A binder to this site on a DUF2087 domain-containing protein from the Terrabacteria group had a mixed surface to deal with. Acidic target side chains (Glu32, Asp77, Glu98), which are costly to strip of water, lay among aromatic and other nonpolar ones, spread over helices, loops and the N-terminus. Single substitutions in a nanobody were tried against it, and each mutant was compared with the current lead, the best design up to that point. All structures and all shifts in binding came from computation, and none was checked by experiment.

Target sequence: MFDITQEEINAIVETIVISKDPLVFSMIPAREKKKYIILCMIIHYFEKDKKYSEKEVNEILKPMFEDFVMMRRYLVDYNFLDRTTDGKAYWLVANLEEYKQFDIRNL

Starting nanobody: QLQLVESGGGLVQAGGSMRLSCAASGSLDIRMMGWHRQAPGKQRELVAAIQRMGDFYDDSVKGRFTISRDNTKNTVYLQMNSLKVEDTAVYYCARLIGIYGDADYWGQGTQVTVSS

In silico complex, binder last:
Amino acid sequence: MFDITQEEINAIVETIVISKDPLVFSMIPAREKKKYIILCMIIHYFEKDKKYSEKEVNEILKPMFEDFVMMRRYLVDYNFLDRTTDGKAYWLVANLEEYKQFDIRNL
Amino acid sequence: QLQLVESGGGLVQAGGSMRLSCAASGSLDIRMMGWHRQAPGKQRELVAAIQRMGDFYDDSVKGRFTISRDNTKNTVYLQMNSLKVEDTAVYYCARLIGIYGDADYWGQGTQVTVSS
């Protein structure tokens, strides 16, 4: 569907990923394609069929980037996570099987 | 509560045009949507998608089909021009959850039949 090459993924790793373990980013890009690649890496830290509190989501994201609130909002905006209206529960809606090429632990 | 309803299908002559509509219930987010089709004896396939990064079209329909969205009506459209007999299929609207077209909500489908 959307054509993202391994070369484009590798470029993000070289330029934006400070550490792979733990996963840490230097910035969250403004350009939509680069931001999408970053978010596709992040979703692999969430489990299928699990409900998270906002605090639990923040704890997953906090090591990755200082503005983890912005990062959490992007995950919802890009329809990788869904949440209750009151923000008390979050869950993964993305199909991780379709995003395997972005799993940083295999790069 | 969460519902997708397709309309606009029917019989059309080859070379003709048709517009499909997909109305979503107001609570359903339509930022990432797709149209799939299933021809007789074939597997269902993604034909067009609208995403934040841009639109996708299968090569078989590129230049002939256009996906669009009207947020005020919470509706997604598929404009189909220069229709061919091989476009004959049941067309499904879907909310996408995967980069290759996986979906978590499906419409019931609308038949498009292109006669020669």

Residues are numbered sequentially along each chain, with no antibody numbering scheme. In the starting design, CDR1 met target Asp77, CDR2 lay against the target's N-terminus and nearby helices, and CDR3 ran along the target from Val93 to Phe102.

## Arg52 to Ser

In CDR2, Arg52 rested against target Asp77 and Tyr78. When it was replaced with Ser, computed binding went up, and this mutant became the current lead. Ser52 hydrogen-bonded to target Glu32, and the neighbouring Met53 gained contacts with target Ile4, Glu32 and Lys33, although binder Arg31 lost its salt bridge and hydrogen bond to target Asp77. The smaller side chain probably let CDR2 settle closer to the target.

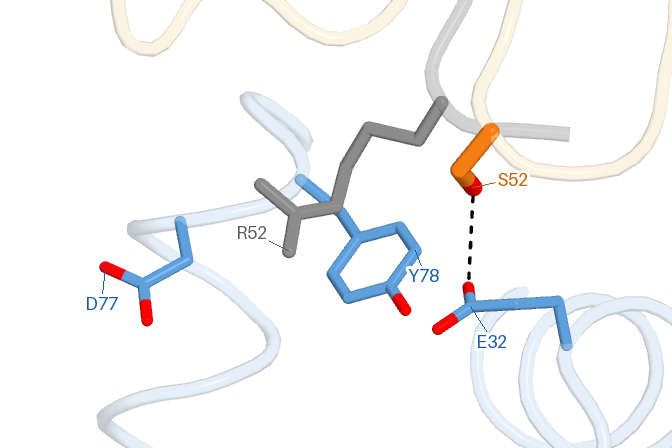
Arg52 to Ser, with the old side chain in gray, the new one in orange, and target Glu32, Asp77 and Tyr78 in blue. Dashes in these pictures mark polar contacts in a single prediction; the discussion ignores those that don't recur across predictions.

## Arg31 to Tyr

Arg31 in CDR1, now lying against target Tyr78, was changed to Tyr. Computed binding stayed about level, so the current lead was retained. The ring touched target Asn79 instead, and binder Asp102 lost its packing against target Asn95. One large, polar-tipped side chain could apparently stand in for another.

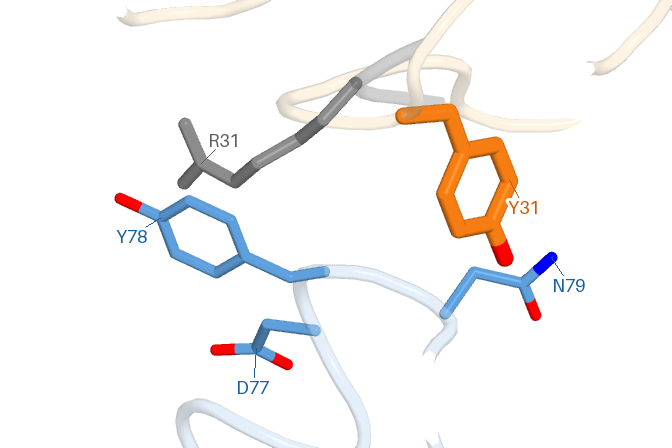
Arg31 to Tyr, beside target Asp77, Tyr78 and Asn79.

## Ile99 to Val

Ile99 in CDR3 nestled among target Met1, Glu98, Tyr99 and Phe102, with its backbone hydrogen-bonded to Glu98 and Tyr99. The mutant with Val here was expected to be a far weaker binder and was set aside. It could not be placed reliably on the target. Val is only one carbon smaller, which suggests that this nonpolar niche needed to be filled closely.

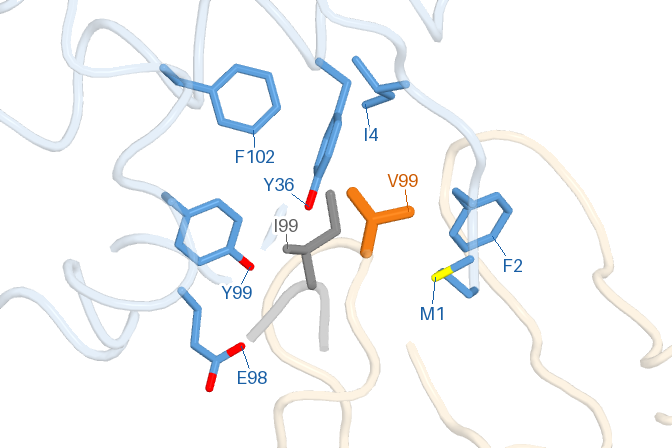
Ile99 to Val, among target residues including Met1, Phe2, Glu98, Tyr99 and Phe102.

## Arg31 to Ser

This substitution put Ser in place of Arg31, the CDR1 residue leaning on target Tyr78. Computed binding fell sharply, and Arg stayed. No dependable bound arrangement emerged. Since Tyr had been tolerated, the likelier problem was the short reach of Ser rather than the loss of charge.

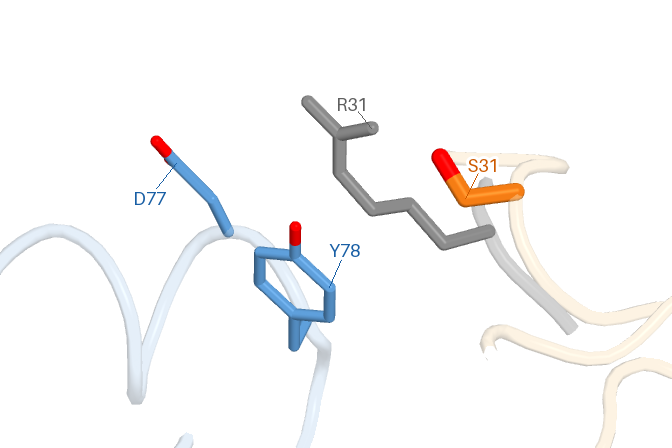
Arg31 to Ser, overlaid on the current lead's pose, with target Asp77 and Tyr78.

## Leu96 to Asp

Leu96 in CDR3, which only grazed target Asn79, was replaced with Asp. The result was predicted to be a much weaker binder and was dropped. Its position on the target was uncertain, and so faint an original contact does not explain the loss. Leu may have supported the loop's shape, or an added carboxylate may have been unwelcome near an acidic surface.

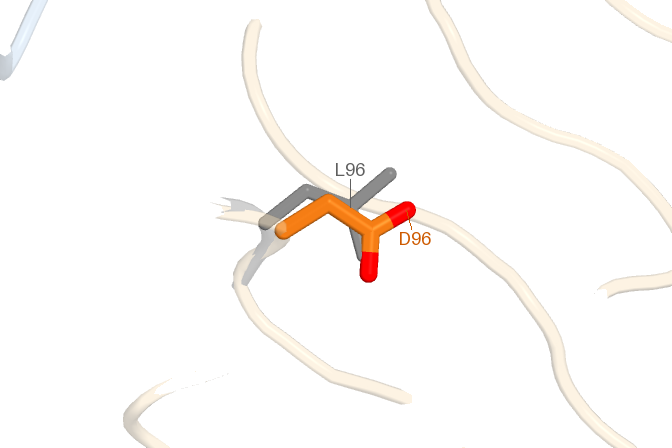
Leu96 to Asp, overlaid on the current lead's pose, with no target residue near enough to draw.

## Ile99 to Thr

Thr was substituted for Ile99, whose side chain contacted target Met1, Glu98, Tyr99 and Phe102. Computed binding went down steeply, leaving the current lead in place. The complex could not be modelled with confidence. Like Val, Thr keeps the branching of Ile but is shorter, so both probably underfilled the niche, and Thr also brought a hydroxyl into nonpolar surroundings.

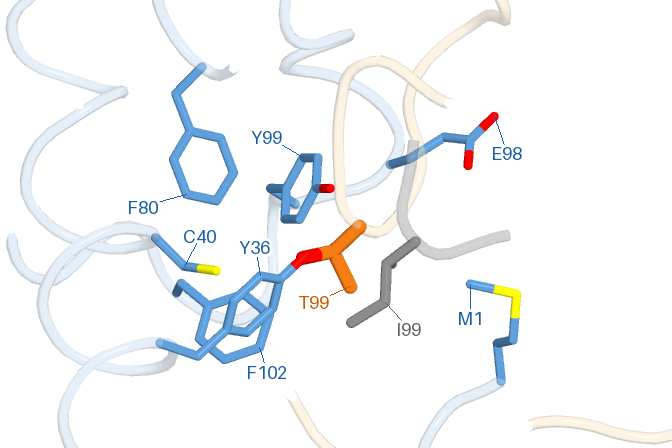
Ile99 to Thr, overlaid on the current lead's pose, with target residues including Met1, Tyr36, Tyr99 and Phe102.

## Asp102 to Asn

Asp102 in CDR3 touched and hydrogen-bonded to target Asn95, and its backbone bonded to target Glu98, leaving two negative charges close together. Changing it to neutral Asn sent computed binding far down, and Asp was kept. The mutant had no well-defined placement. Any relief of repulsion seems to have been outweighed, perhaps because the carboxylate was the better partner for target Asn95 or helped to organize CDR3.

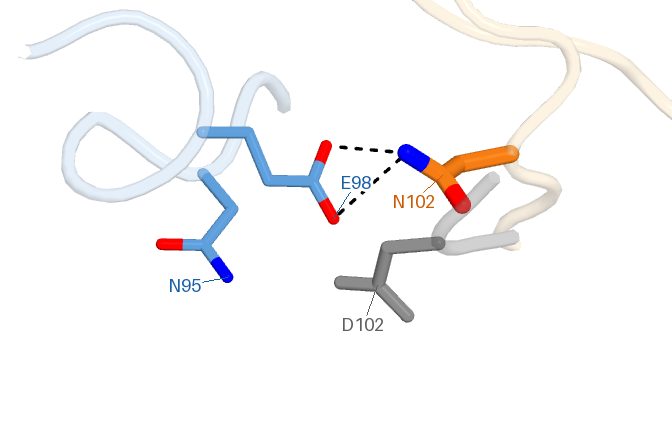
Asp102 to Asn, next to target Asn95 and Glu98.

## Arg31 to Leu

Arg31, in contact with target Tyr78, was exchanged for Leu. This mutant was expected to be a far weaker binder and was not carried forward. Leu31 lay against target Asp77. Binder Ser52 gave up its hydrogen bond to target Glu32 and touched Tyr78 instead, while binder Gly101 lost its backbone bond to target Glu98. Together with Tyr and Ser, this suggested that position 31 needed both length and a polar end.

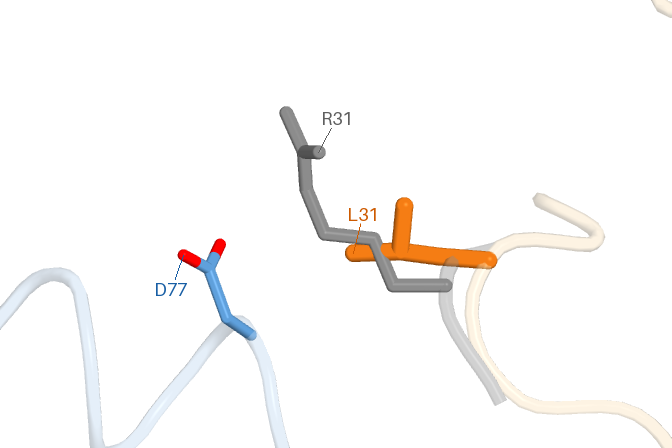
Arg31 to Leu beside target Asp77, with the earlier binder overlaid on the new pose.

## Tyr100 to Lys

Tyr100 in CDR3 pressed against target Met1 and Glu98, and hydrogen-bonded to Gln101 and, through its backbone, to Glu98. With Lys in its place, computed binding dropped heavily, so Tyr remained. No trustworthy complex was obtained. A positive charge might seem suited to a nearby glutamate, but a flexible Lys probably could not replace the ring's broad packing surface and hydrogen bonding.

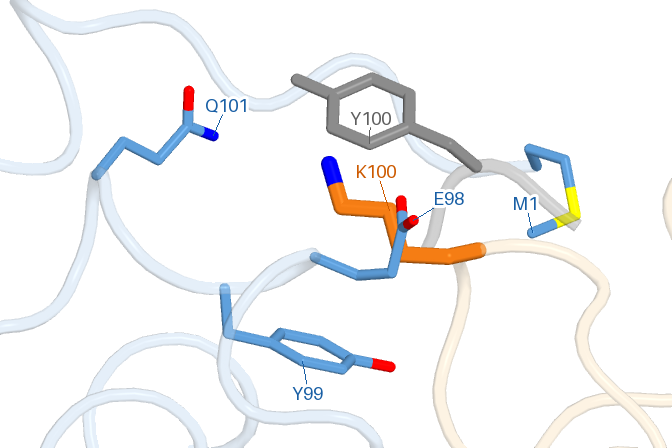
Tyr100 to Lys, with target Met1, Glu98, Tyr99 and Gln101.

## Arg95 to Lys

At the base of CDR3, Arg95 touched target Asn79 and was changed to Lys. A much weaker binder was predicted, and the current lead stood. The mutant's docking was unresolved. Charge alone was apparently insufficient, and the flat guanidinium group of Arg, with its several hydrogen-bond donors, may have braced the loop.

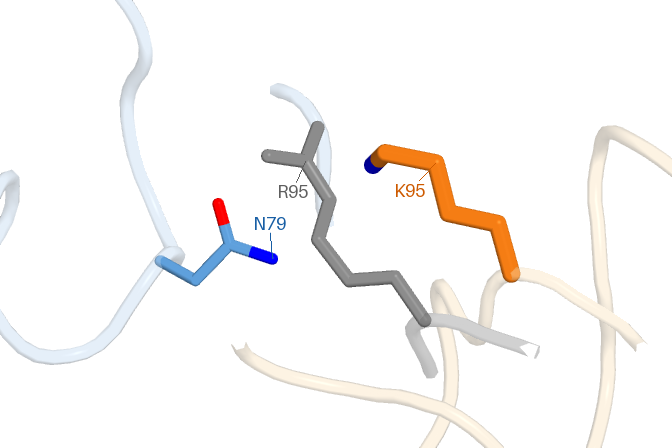
Arg95 to Lys, near target Asn79.

## Arg95 to Asn

The same Arg95, adjoining target Asn79, was replaced with Asn. Computed binding again went far down, and the substitution was discarded. There was no reliable model from which to read new contacts. Neither a charged nor a neutral polar replacement had served, pointing to a need for the particular length and shape of Arg.

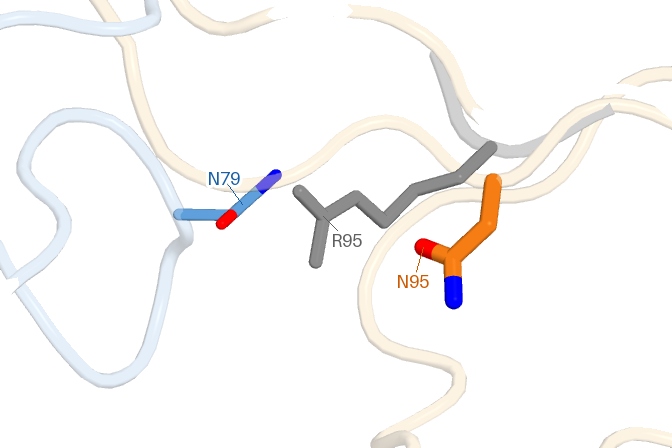
Arg95 to Asn, overlaid on the current lead's pose, with target Asn79.

## Ile30 to Arg

Ile30 in CDR1 had no consistent contact with the target. Substituting Arg raised computed binding, and the mutant, which also carried Ser52, became the current lead. Arg30 formed a salt bridge with target Asp77 and lay against both it and Tyr78. Binder Arg31 gained hydrogen bonds to the backbone of target Val76 and Asp77, plus contact with Asn79, while binder Asp102 lost its packing against target Asn95. The firmer anchoring of CDR1 probably outweighed the new charge's closeness to target Lys35.

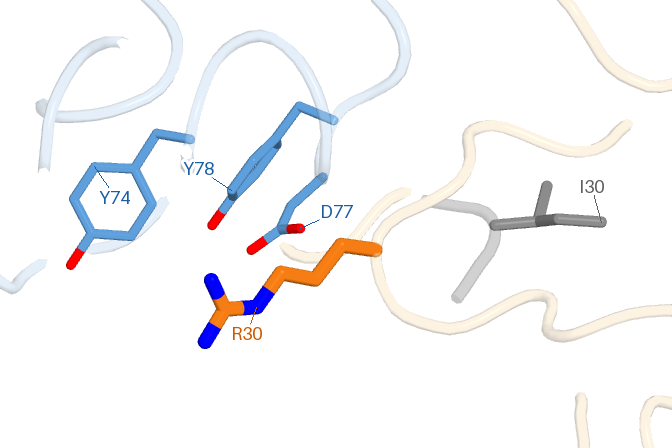
Ile30 to Arg with target Tyr74, Asp77 and Tyr78, the earlier binder overlaid on the new pose.

## Asp29 to Arg

Asp29 in CDR1, which just brushed target Asp77, was switched to Arg. Computed binding was essentially unchanged, and Asp was retained. Arg29 came no more firmly into contact, and binder Ala49 and Ile99 lost touch with target Phe2 and Met1, respectively. The position was probably too peripheral for a charge reversal to yield a salt bridge.

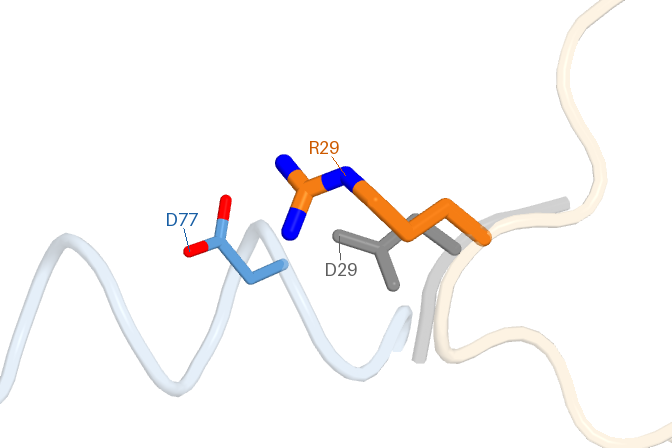
Asp29 to Arg, near target Asp77.

## Phe56 to Leu

Phe56 in CDR2 covered target Met1 and Phe2. The Leu mutant was expected to be a weaker binder and was passed over. Leu56 reached the same residues, but binder Arg31 lost its hydrogen bond to the backbone of target Asp77, and binder Ser52 and Ile99 lost packing against target Glu32 and Met1, respectively. A smaller, nonaromatic side chain may have held the target's N-terminus less snugly.

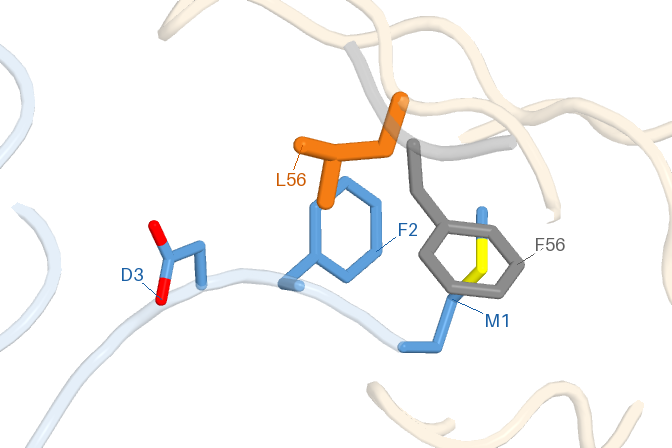
Phe56 to Leu, against target Met1, Phe2 and Asp3.

## Met53 to Asn

Met53 in CDR2 extended among target Phe2, Ile4, Glu32, Lys33 and Tyr36. On its replacement with Asn, computed binding went down, so Met stayed. Asn53 only skimmed target Ala30, Glu32, Lys35 and Tyr78, and the nanobody shifted. Binder Arg31 traded its bonds to the target backbone for a salt bridge with target Asp82, and binder Arg30 left target Tyr78 and neared the like-charged Arg73. A short polar amide was probably a poor substitute for a long nonpolar chain.

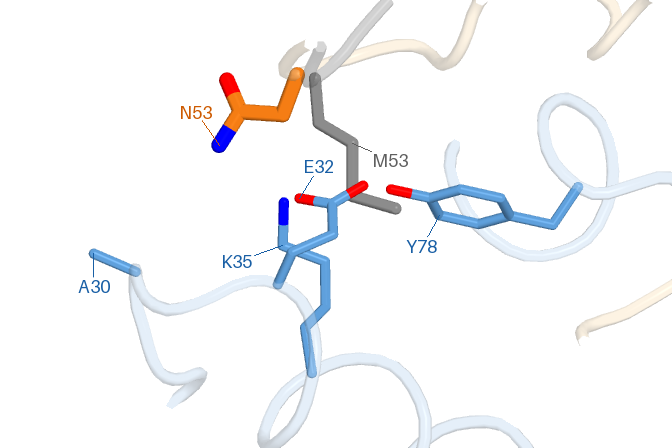
Met53 to Asn with target Ala30, Glu32, Lys35 and Tyr78, the earlier binder overlaid on the new pose.

## Tyr57 to Ser

Tyr57 in CDR2, which made no lasting contact with the target, was changed to Ser. Computed binding went up, and Ser57 joined Ser52 and Arg30 in the current lead. Ser57 did not engage the target either, and binder Met53 lost its contact with target Ile4. The contacts do not explain the gain, though an effect on the conformation of CDR2 is possible.

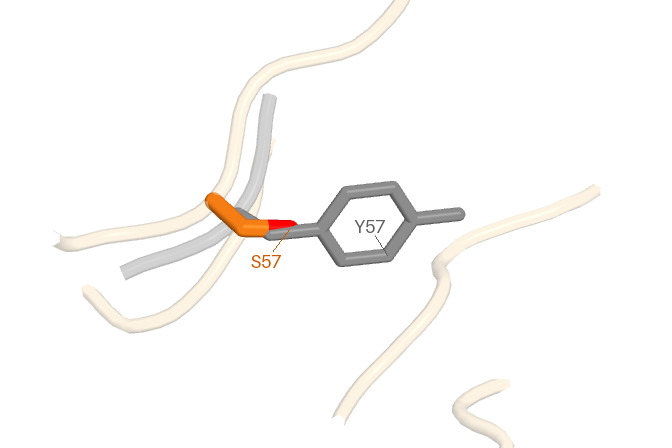
Tyr57 to Ser, with no target residue near enough to draw.

## Phe56 to Tyr

Tyr was substituted for Phe56, the ring lying over target Met1 and Phe2. The mutant was expected to bind about as well as the current lead, which was kept. Tyr56 preserved both contacts. Set beside the Leu result, this suggested that the aromatic ring mattered and that a hydroxyl added little.

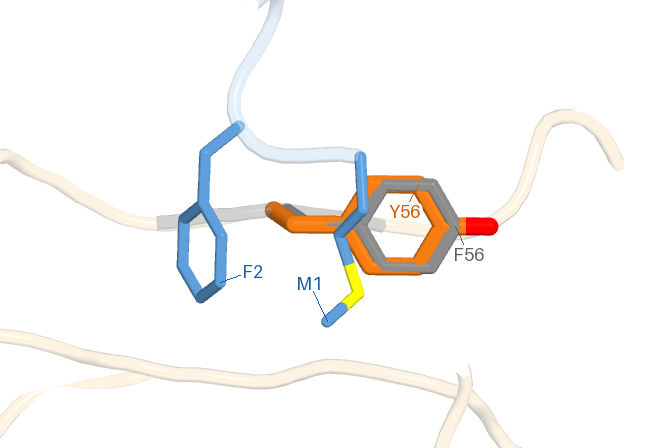
Phe56 to Tyr, against target Met1 and Phe2.

## Met53 to Thr

Met53, now touching target Phe2, Glu32, Lys33 and Tyr36, was exchanged for Thr. A large fall in computed binding followed, and the mutant was dropped. Thr53 hydrogen-bonded to target Glu32 but lost the packing, and the nanobody moved. Binder Arg30 again left target Tyr78 and approached Arg73, while binder Arg31 bonded to target Asn79 instead of the backbone of Val76 and Asp77. As with Asn, a short polar side chain seemed unable to keep CDR2 seated.

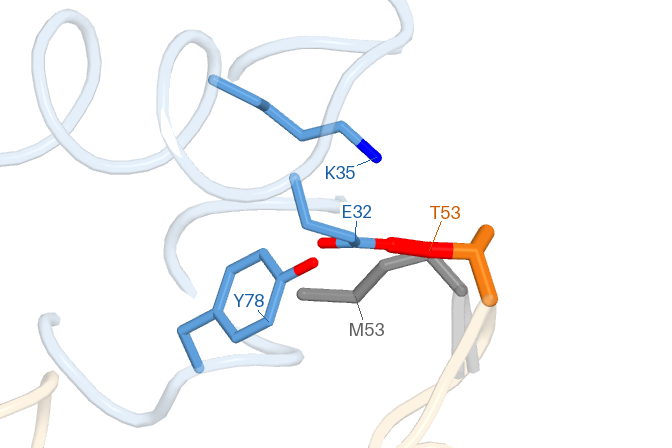
Met53 to Thr with target Glu32, Lys35 and Tyr78, the earlier binder overlaid on the new pose.

## Gly98 to Lys

Gly98 in CDR3, in only light contact with target Glu98 and Tyr99, was replaced with Lys. This was expected to be a far weaker binder, and Gly was retained. The mutant found no convincing position on the target. Gly permits tight approaches and unusual backbone angles, so a side chain here may have distorted the loop's hydrogen-bonding stretch.

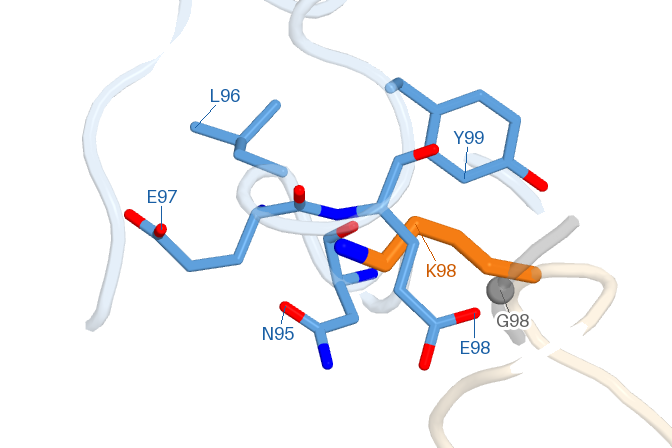
Gly98 to Lys, overlaid on the current lead's pose, with target Asn95 through Tyr99.

## The best design and what the target wants

The best design combined Arg52 to Ser, Ile30 to Arg and Tyr57 to Ser. It was expected to be a far stronger binder than the starting nanobody, and its interface was modelled with confidence.

Final nanobody: QLQLVESGGGLVQAGGSMRLSCAASGSLDRRMMGWHRQAPGKQRELVAAIQSMGDFSDDSVKGRFTISRDNTKNTVYLQMNSLKVEDTAVYYCARLIGIYGDADYWGQGTQVTVSS

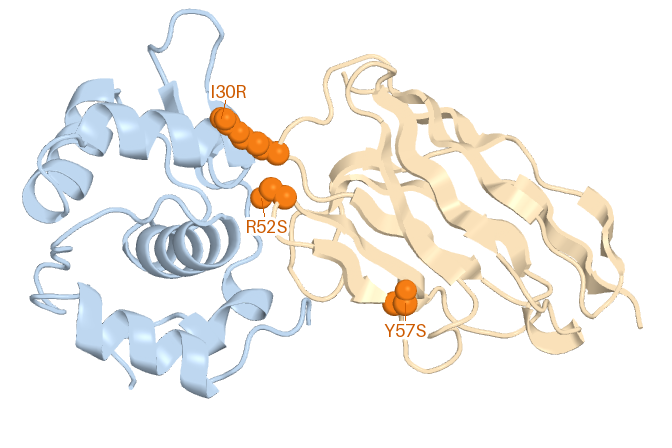
The whole final complex, with the target in pale blue, the binder in pale orange and the side chains that differ from the start as orange spheres.

In CDR3, the predictions favored a loop that hydrogen-bonded through its backbone to target Asn95, Glu98 and Tyr99. They preferred a full-sized Ile at binder position 99, against target Met1, Phe2, Tyr99 and Phe102, with Tyr beside it at 100. Every substitution tried in this loop lowered computed binding greatly, including those at binder Arg95, Leu96, Gly98 and Asp102, even when it was conservative or the residue had little direct contact.

In CDR2, they favored a small hydrogen-bonding Ser at 52 facing target Glu32, a long nonpolar Met at 53 reaching target Phe2 and Tyr36, and Phe or Tyr at 56 over the target's N-terminus. Ser was preferred to Tyr at 57 for reasons that remained unclear. In CDR1, they favored Arg at 30, paired with target Asp77, and a long, polar-tipped side chain at 31.

The predictions argued against shortening the binder's nonpolar anchors or making them polar, and against adding positive charge merely because an acid was near. Added positive charge raised computed binding only at position 30, where it formed a salt bridge without displacing a residue that already held the target.